Designing a minibinder against a barstar domain protein

The target is a barstar (barnase inhibitor) domain-containing protein from Micromonosporaceae.

Target sequence: MASFTEQETERQWDYELLYDGAVTGFISEAMLDHVITELVSLGYGIAEVRGGTGAPMLLKLLESVPAHYDYAVGNLSATMDALRYLDLSGRTGWALVIRRFDETFAADPDWARGLCDVVTRASYEHLLKGDRFLMLVQSPVELPLGELGGERPAWRTREPHSHHAESQ

Starting binder sequence: SESMVQKLVKRVLKIIKEDHPEVQDDDPKLQELIFEELEEELDGVEGLDEGTKKIVAAQFVRLVMKEYNQ

Modelled complex:
Amino acid sequence: MASFTEQETERQWDYELLYDGAVTGFISEAMLDHVITELVSLGYGIAEVRGGTGAPMLLKLLESVPAHYDYAVGNLSATMDALRYLDLSGRTGWALVIRRFDETFAADPDWARGLCDVVTRASYEHLLKGDRFLMLVQSPVELPLGELGGERPAWRTREPHSHHAESQ
Amino acid sequence: SESMVQKLVKRVLKIIKEDHPEVQDDDPKLQELIFEELEEELDGVEGLDEGTKKIVAAQFVRLVMKEYNQ
């Protein structure tokens, strides 16, 4: 079954988010909540944590996501492997949600940027297999997360897609 | 070993440089050529729908652009 129908490619929340990149930032928790609700309505699995660093945060974040194997997240290289081998086939897609990513960034900016890069690379590999995988980070201020796939991550203060929603 | 993503990006970069050696890195045509070539390569990937192909092509244009003129 195709992951996106032709009609869905112009109007669907997950299509617009993934078209802009695997990692999207949100200033407002309310806007993030809205997007999560829309993704759940599309059949997405949601895995969520509050910002932290390193293996403790990642283990908690990923514990609800199906995986083929036990995994290590002791460094970003191991994390990349863990993310690549997640079993995403049971849902429309999966979204990793990290609230207060500013706390992660403040603790270790290089690690925070590296995590975003690793998730982006894993998301690309999943897309080539037809699986949808993305990360939503929330922070009260925009964070300099670097270039992910050659472009800076989008930061949203309102709904990420659909002009119909804006006209209501 | 080299990932499927890395193989795809390298193959597209090679094709563009071989077929369009006159196109410079600031040419507005470059992104269009890369996008078209990505879509063509993705037609060979089993199980990809049109929407996923467009997402992959749009995102991977950026990866190929990053490697262009390296």
């Amino acid at each position: 079954m195709a992951s996106f129908t032709e009609q869905e490619t112009e109007r669907q929340w997950d299509y617009e988010l993934l078209y802009d990149g695997a990692v999207t930032g949100f200033i407002s928790e309310a806007m993030l909540d809205h997007v999560i609700t829309e993704l759940v309505s599309l059949g997405y699995g949601i895995a969520e944590v509050r910002g932290g660093t390193g293996a403790p945060m990642l283990l908690k974040l990923l514990e609800s996501v199906p995986a083929h194997y036990d995994y290590a997240v002791g460094n970003l290289s191991a994390t990349m492997d863990a993310l690549r081998y997640l079993d995403l086939s049971g849902r429309t897609g999966w979204a990793l949600v990290i609230r207060r990513f500013d706390e992660t960034f403040a603790a270790d900016p290089d690690w925070a940027r590296g995590l975003c890069d690793v998730v982006t690379r894993a998301s690309y590999e999943h897309l080539l297999k037809g699986d949808r995988f993305l990360m939503l980070v929330q922070s009260p201020v925009e964070l300099p997360l670097g270039e992910l796939g050659g472009e800076r991550p989008a930061w949203r203060t309102r709904e990420p897609h659909s002009h119909h929603a804006e006209s209501q | 070993s080299e990932s499927m993503v890395q193989k795809l990006v390298k193959r597209v970069l090679k094709i563009i440089k071989e077929d369009h050696p006159e196109v410079q890195d600031d040419d507005p045509k470059l992104q269009e050529l890369i996008f078209e070539e990505l879509e063509e390569e993705l037609d060979g990937v089993e199980g990809l729908d049109e929407g996923t192909k467009k997402i992959v092509a749009a995102q991977f244009v950026r990866l190929v652009m990053k490697e262009y003129n390296q």

All structures and binding effects described here come from computer prediction, and none has been measured in a laboratory.

1. What happens if the starting binder, our first baseline, takes Q to T at position 59 and L to R at position 63? In helix 3, Q59 hydrogen-bonds to target Y124 and the Y19 backbone, while L63 rests against target Y124 and G149. Prediction: The pair is expected to hurt, so the baseline stays. No reliable bound arrangement emerges. Threonine may be too short for glutamine's bonds, and arginine may suit leucine's contacts poorly.

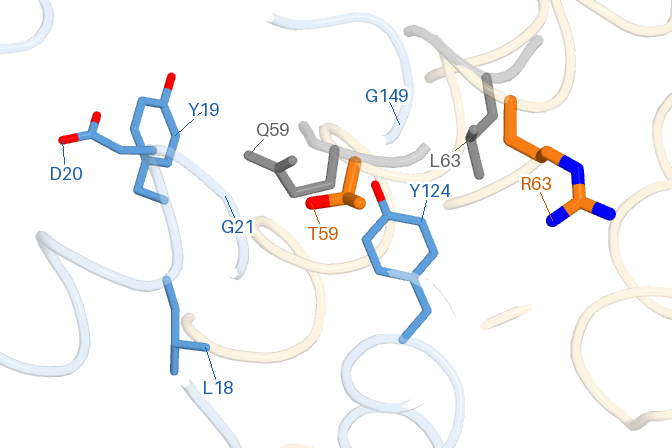
Q to T at position 59 and L to R at position 63 appear near target Y19, Y124 and G149, with old side chains gray, new ones orange and target residues blue. Only one of the repeated predictions is pictured each time, with dashes for its possible hydrogen bonds; only those that persist from model to model count as bonds in the text.

2. How about D to L at position 49 and R to M at position 62? Loop residue D49 has no steady partner, while R62 bonds to the target's D20 backbone and touches its E151. Prediction: A predicted loss, and the edits are dropped. The binder's placement is uncertain, but methionine cannot supply arginine's hydrogen bond or charge, which may matter.

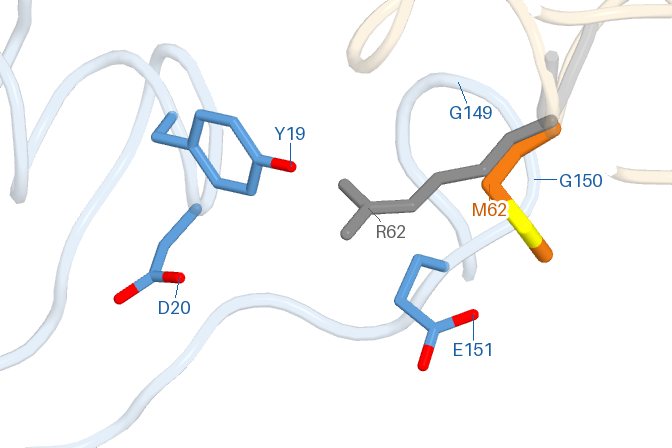
R to M at position 62 is overlaid on the baseline pose near target D20 and E151.

3. What follows from V to L at position 5 and I to V at position 55? V5, in helix 1, touches target Y124 and E125, and I55 nestles among target Y15, L18 and L127. Prediction: Binding is less likely, by the model, and the baseline stands. With no dependable complex, a mismatch in side-chain size is only a guess.

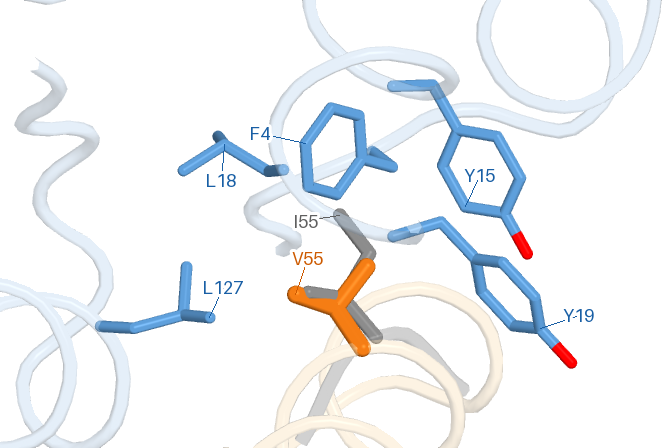
I to V at position 55 is shown with target Y15, L18 and L127.

4. What about S to H at position 3, R to I at position 62 and L to D at position 63? S3 grazes target R84 and E125, R62 meets target D20 and E151, and L63 meets target Y124 and G149. Prediction: These are expected to hurt and are discarded. The new contacts are unresolved, though removing a positive charge and adding a negative one near acidic target residues seems unfavorable.

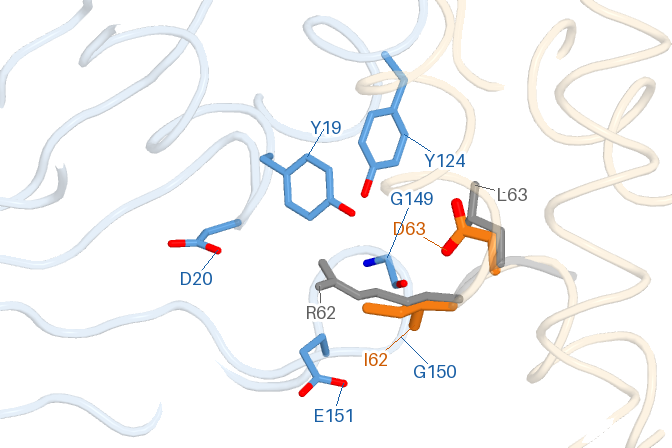
R to I at position 62 and L to D at position 63 are overlaid on the baseline pose near target D20, Y124 and E151.

5. How does the binder fare with L to Q at position 48, T to Q at position 52 and Q to D at position 59? The old residues contact target L128, L127, and Y19 with Y124, respectively. Prediction: A predicted loss leaves the baseline in place. No clear docking results, perhaps because polar Q48 covers leucine poorly or D59 lacks glutamine's hydrogen-bond donor.

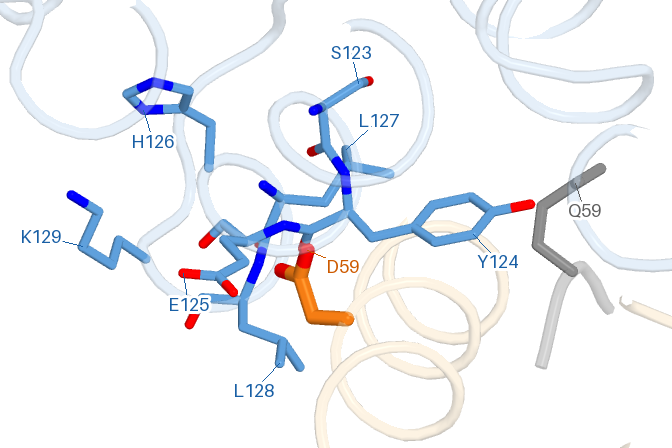
Q to D at position 59 is overlaid on the baseline pose beside target S123 through K129.

6. What do L to R at position 48 and A to Q at position 58 do? L48 leans on target L128, and A58 on target Y19. Prediction: The design is less likely to bind, by the model, and is set aside. Its position is uncertain, but long polar side chains may fit these contacts badly.

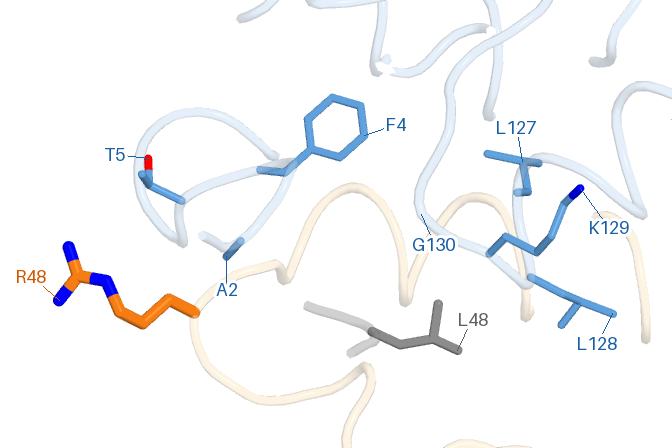
L to R at position 48 is overlaid on the baseline pose near target L128 and K129.

7. What comes of V to A at position 5, Q to E at position 59 and L to F at position 63? All three old residues touch target Y124. Prediction: The set is expected to hurt and is not kept. No trustworthy complex emerges. Glutamate cannot donate a bond to the target's Y19 backbone, and the size changes may disturb packing.

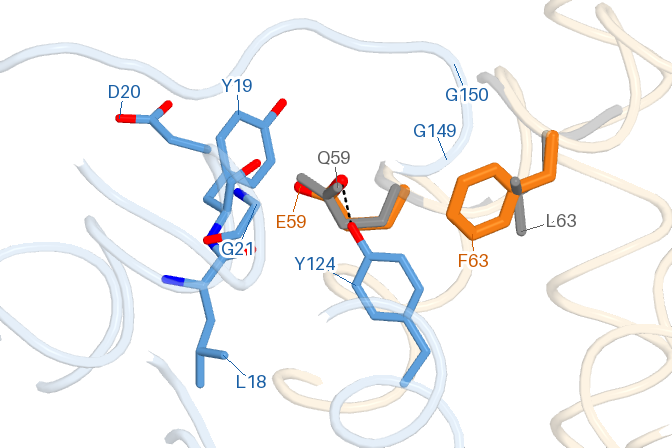
Q to E at position 59 and L to F at position 63 appear with target Y19, Y124 and G149.

8. How about L to V at position 48 and G to N at position 51? L48 contacts target L128, while G51 only brushes target Y15. Prediction: A predicted loss, so the starting binder remains the baseline. The placement is too uncertain to explain why.

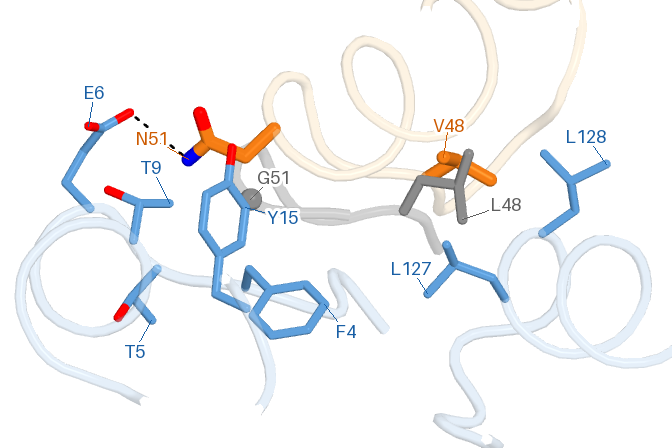
G to N at position 51 and L to V at position 48 appear with target Y15 and L128.

9. What happens with S to T at position 3, V to S at position 5 and K to E at position 54? S3 grazes target R84 and E125, V5 touches target Y124 and E125, and K54 skims target Y15 and Y19. Prediction: A large predicted gain makes this the baseline. Target E125 now hydrogen-bonds with binder T3, S5 and the backbone at positions 4 and 5, while M4 adds packing against target E125 and K129. E54 bonds to target Y15, despite the like charge of nearby target E8, and Q59 loses target Y124. The start of a helix offers free backbone NH groups that suit a carboxylate, so anchoring E125 plausibly helps, though no edit is isolated.

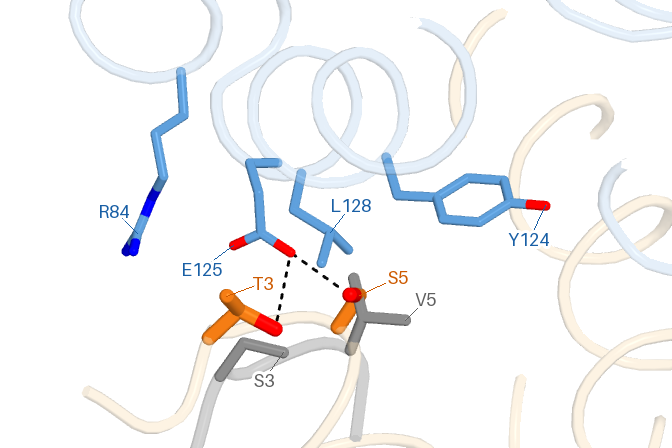
V to S at position 5 and S to T at position 3 appear with target R84, Y124 and E125.

10. What follows from E to D at position 32, L to F at position 48 and I to L at position 55? E32, in helix 2, touches target M1, L48 now only skims target L127 through G130, and I55 meets target Y15, L18 and L127. Prediction: They are expected to hurt badly and are dropped. D32 loses its contact, F48 meets target L128 and G130, and L55 keeps the same partners. Binder M4 stops packing against target E125. These modest shifts do not explain so large a loss.

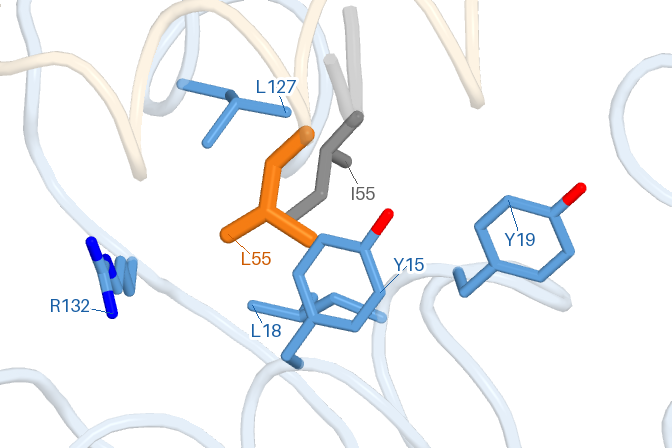
I to L at position 55 is shown among target Y15, L18 and L127.

11. What about T to S at position 3, S to A at position 5 and E to K at position 54? T3 and S5 bond to target E125, and E54 to target Y15. Prediction: Binding is far less likely, by the model, and the baseline holds. The binder has no reliable placement. Alanine lacks the hydroxyl that engages E125, a possible cause, but the two reversions may also contribute.

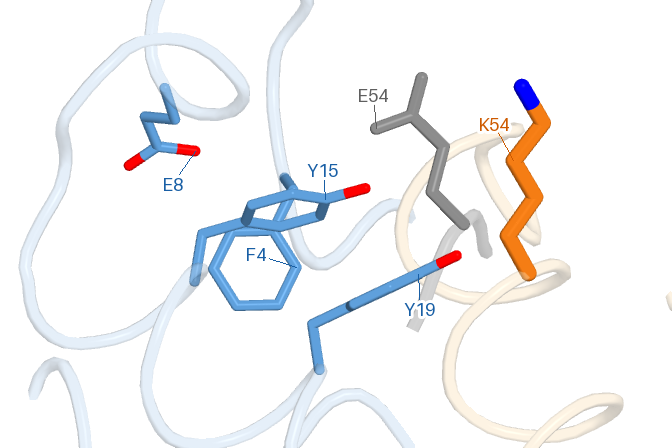
E to K at position 54 is shown near target E8, Y15 and Y19.

12. How do M to Q at position 4, S to V at position 5 and F to E at position 35 fare? M4 lies against target E125, L128 and K129, S5 bonds to target E125, and F35 touches target M1 and A2. Prediction: A large predicted loss, so none is kept. Both backbone bonds to E125 survive, but Q4 loses the packing, V5 lacks the side-chain bond and E35 has no steady partner. Backbone bonds alone appear insufficient.

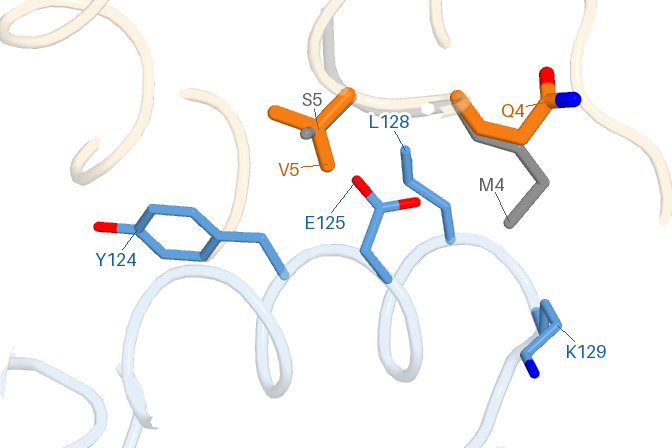
S to V at position 5 and M to Q at position 4 appear with target Y124, E125 and L128.

13. What comes of M to R at position 4, F to K at position 35 and E to K at position 36? M4 contacts target E125, L128 and K129, F35 contacts target M1 and A2, and E36 has no steady partner. Prediction: The edits are expected to hurt and are discarded. R4 keeps only its backbone bond to E125, neither lysine engages the target, and binder L63 leaves target G149. Reduced packing may be responsible.

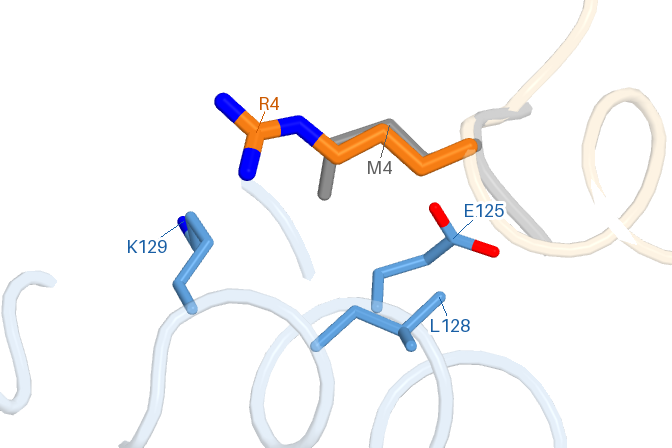
M to R at position 4 is shown beside target E125, L128 and K129.

14. What do M to K at position 4, S to V at position 5 and I to L at position 55 do? M4 and S5 hold target E125, while I55 sits among target Y15, L18 and L127. Prediction: The design is far less likely to bind, by the model, and the baseline stays. No dependable complex forms, possibly because two contact patches change together.

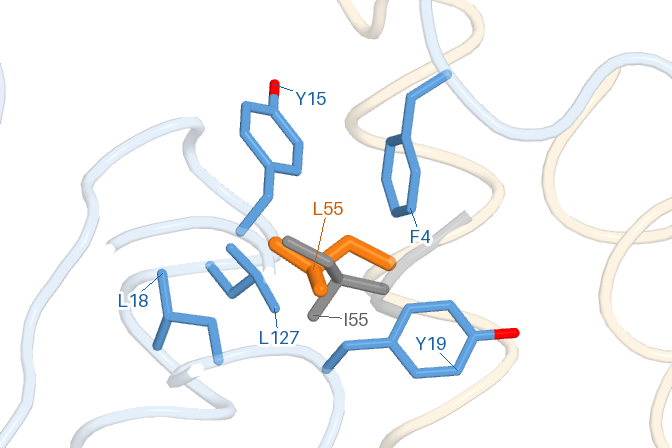
I to L at position 55 appears with target Y15, L18, Y19 and L127.

15. How about G to A at position 51 and A to T at position 57? Both lie in helix 3, where G51 brushes target Y15 and A57 has no steady contact. Prediction: A predicted gain, and both edits enter the baseline. A51 rests against Y15, while T57 stays unengaged. Binder T52 gains a hydrogen bond to target R132, and R62 one to the target's Y19 backbone. Alanine may fill a small gap and steady the helix, though its effect is not isolated.

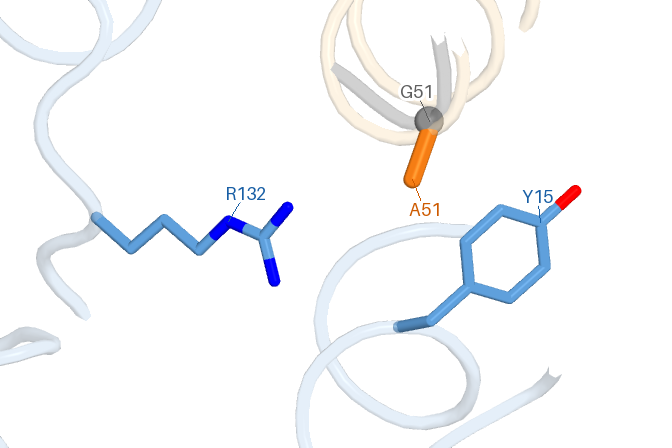
G to A at position 51 is shown with target Y15 and R132.

16. What happens with M to R at position 4, Q to E at position 6 and L to K at position 30? Only M4 steadily touches the target, at E125, L128 and K129. Prediction: The set is expected to hurt greatly and is dropped. R4 keeps the E125 backbone bond and the L128 contact but loses the other packing. E6 and K30 find no partner, so any harm from them may act through the binder's fold.

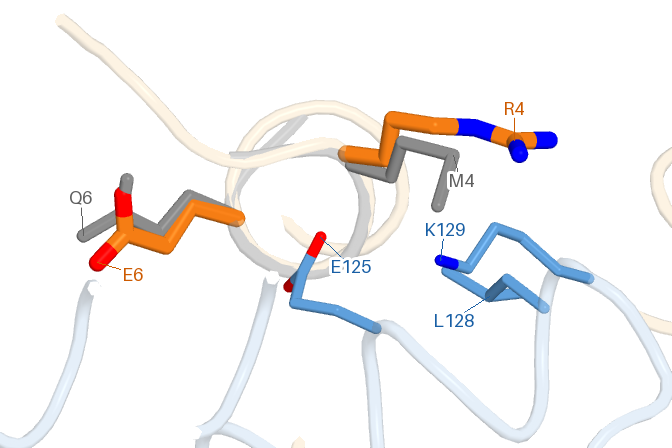
M to R at position 4 and Q to E at position 6 appear with target E125, L128 and K129.

17. What follows from M to R at position 4 and L to A at position 63? M4 meets target E125, L128 and K129, and L63 meets target Y124 and G149. Prediction: A large predicted loss leaves the baseline unchanged. The new contacts cannot be read reliably, but alanine may be too small to cover Y124.

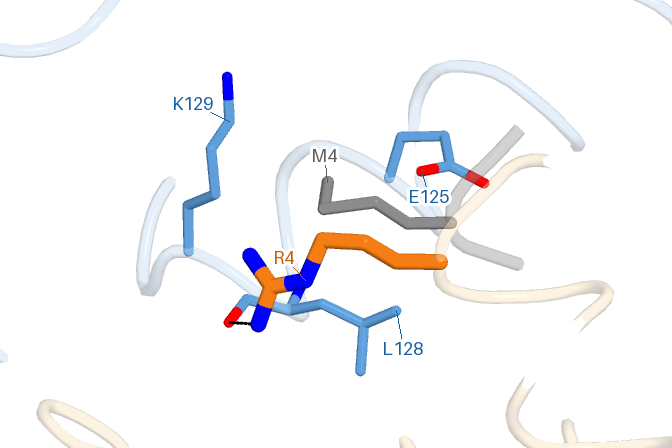
M to R at position 4 is drawn near target E125, L128 and K129.

18. What about M to R at position 4, L to K at position 30 and K to A at position 66? M4 touches target E125, L128 and K129, L30 has no steady partner, and K66 grazes target E147 and G150. Prediction: Binding is much less likely, by the model, so the baseline stands. R4 behaves as in design 16, K30 stays unengaged and A66 skims G150. Both designs put a charge at position 30, which might unsettle the binder's own packing.

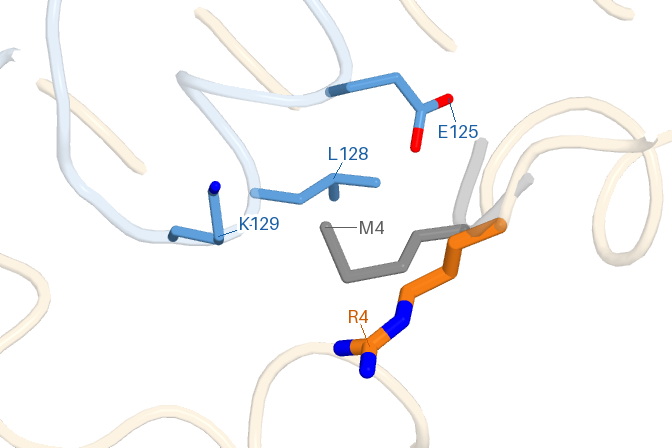
M to R at position 4 appears alongside target E125, L128 and K129.

19. How do M to R at position 4 and V to A at position 56 fare? M4 contacts target E125, L128 and K129, and V56 rests on target L127. Prediction: The pair is expected to help and joins the baseline. R4 keeps the E125 backbone bond and L128 packing and adds a hydrogen bond to the L128 backbone. A56 still touches L127, and binder T52 reaches target G130. Meanwhile, R62 loses a salt bridge to target E151, and L63 leaves target G149. Since R4 accompanies losses elsewhere, the smaller A56 may let the binder settle differently, but it is never tried alone.

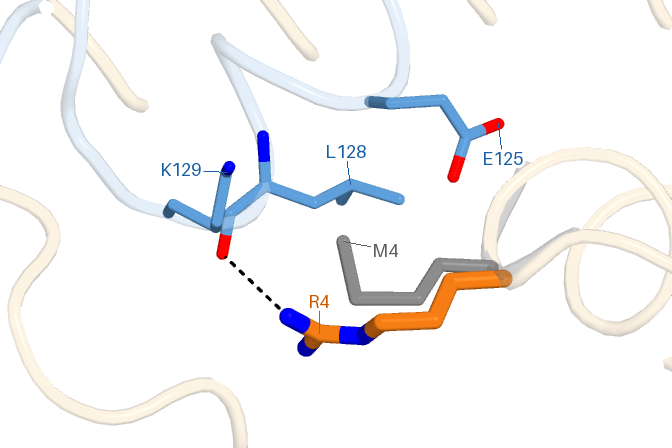
M to R at position 4 is shown with target E125, L128 and K129.

Design 19 is the best overall, carrying the edits of designs 9, 15 and 19. It has a confidently modelled interface and is far more likely to bind than the start, by the model.

Final binder sequence: SETRSQKLVKRVLKIIKEDHPEVQDDDPKLQELIFEELEEELDGVEGLDEATKEIATAQFVRLVMKEYNQ

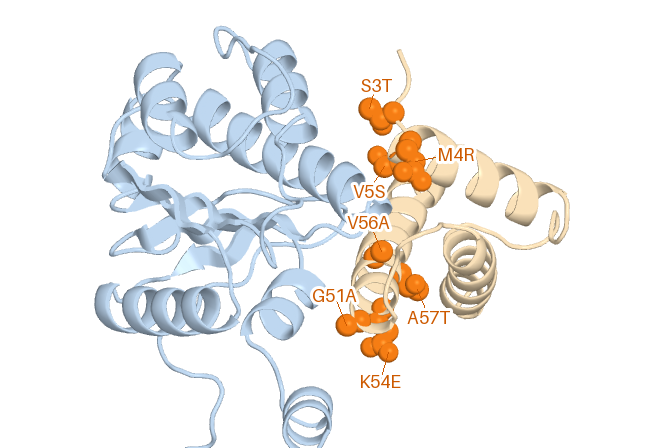
The whole final complex shows the target in pale blue and the binder in pale orange, with side chains that differ from the start as orange spheres.

The predictions favor a binder that anchors target E125 at the start of helix 1, using small hydroxyl side chains at positions 3 and 5 and the backbone at 4 and 5. Position 4 suits a long side chain lying against target L128, either methionine or, alongside A56, arginine.

Along helix 3, they favor A51 and E54 against target Y15, T52 bonding to target R132, and branched, nonpolar I55 among target Y15, L18 and L127. Small A56 and A58 meet target L127 and Y19, Q59 and R62 donate hydrogen bonds to the target backbone from L18 to D20, and hydrophobic L48, F60 and L63 cover target Y124 and L128. Acidic D49 pairs with target R132.

The predictions disfavor designs that replace binder L48, I55, Q59, R62 or L63, remove the hydroxyl at position 5, or put a charge at position 30 or 35. Each of these edits comes bundled with others, so the cautions apply most firmly to the combinations tried.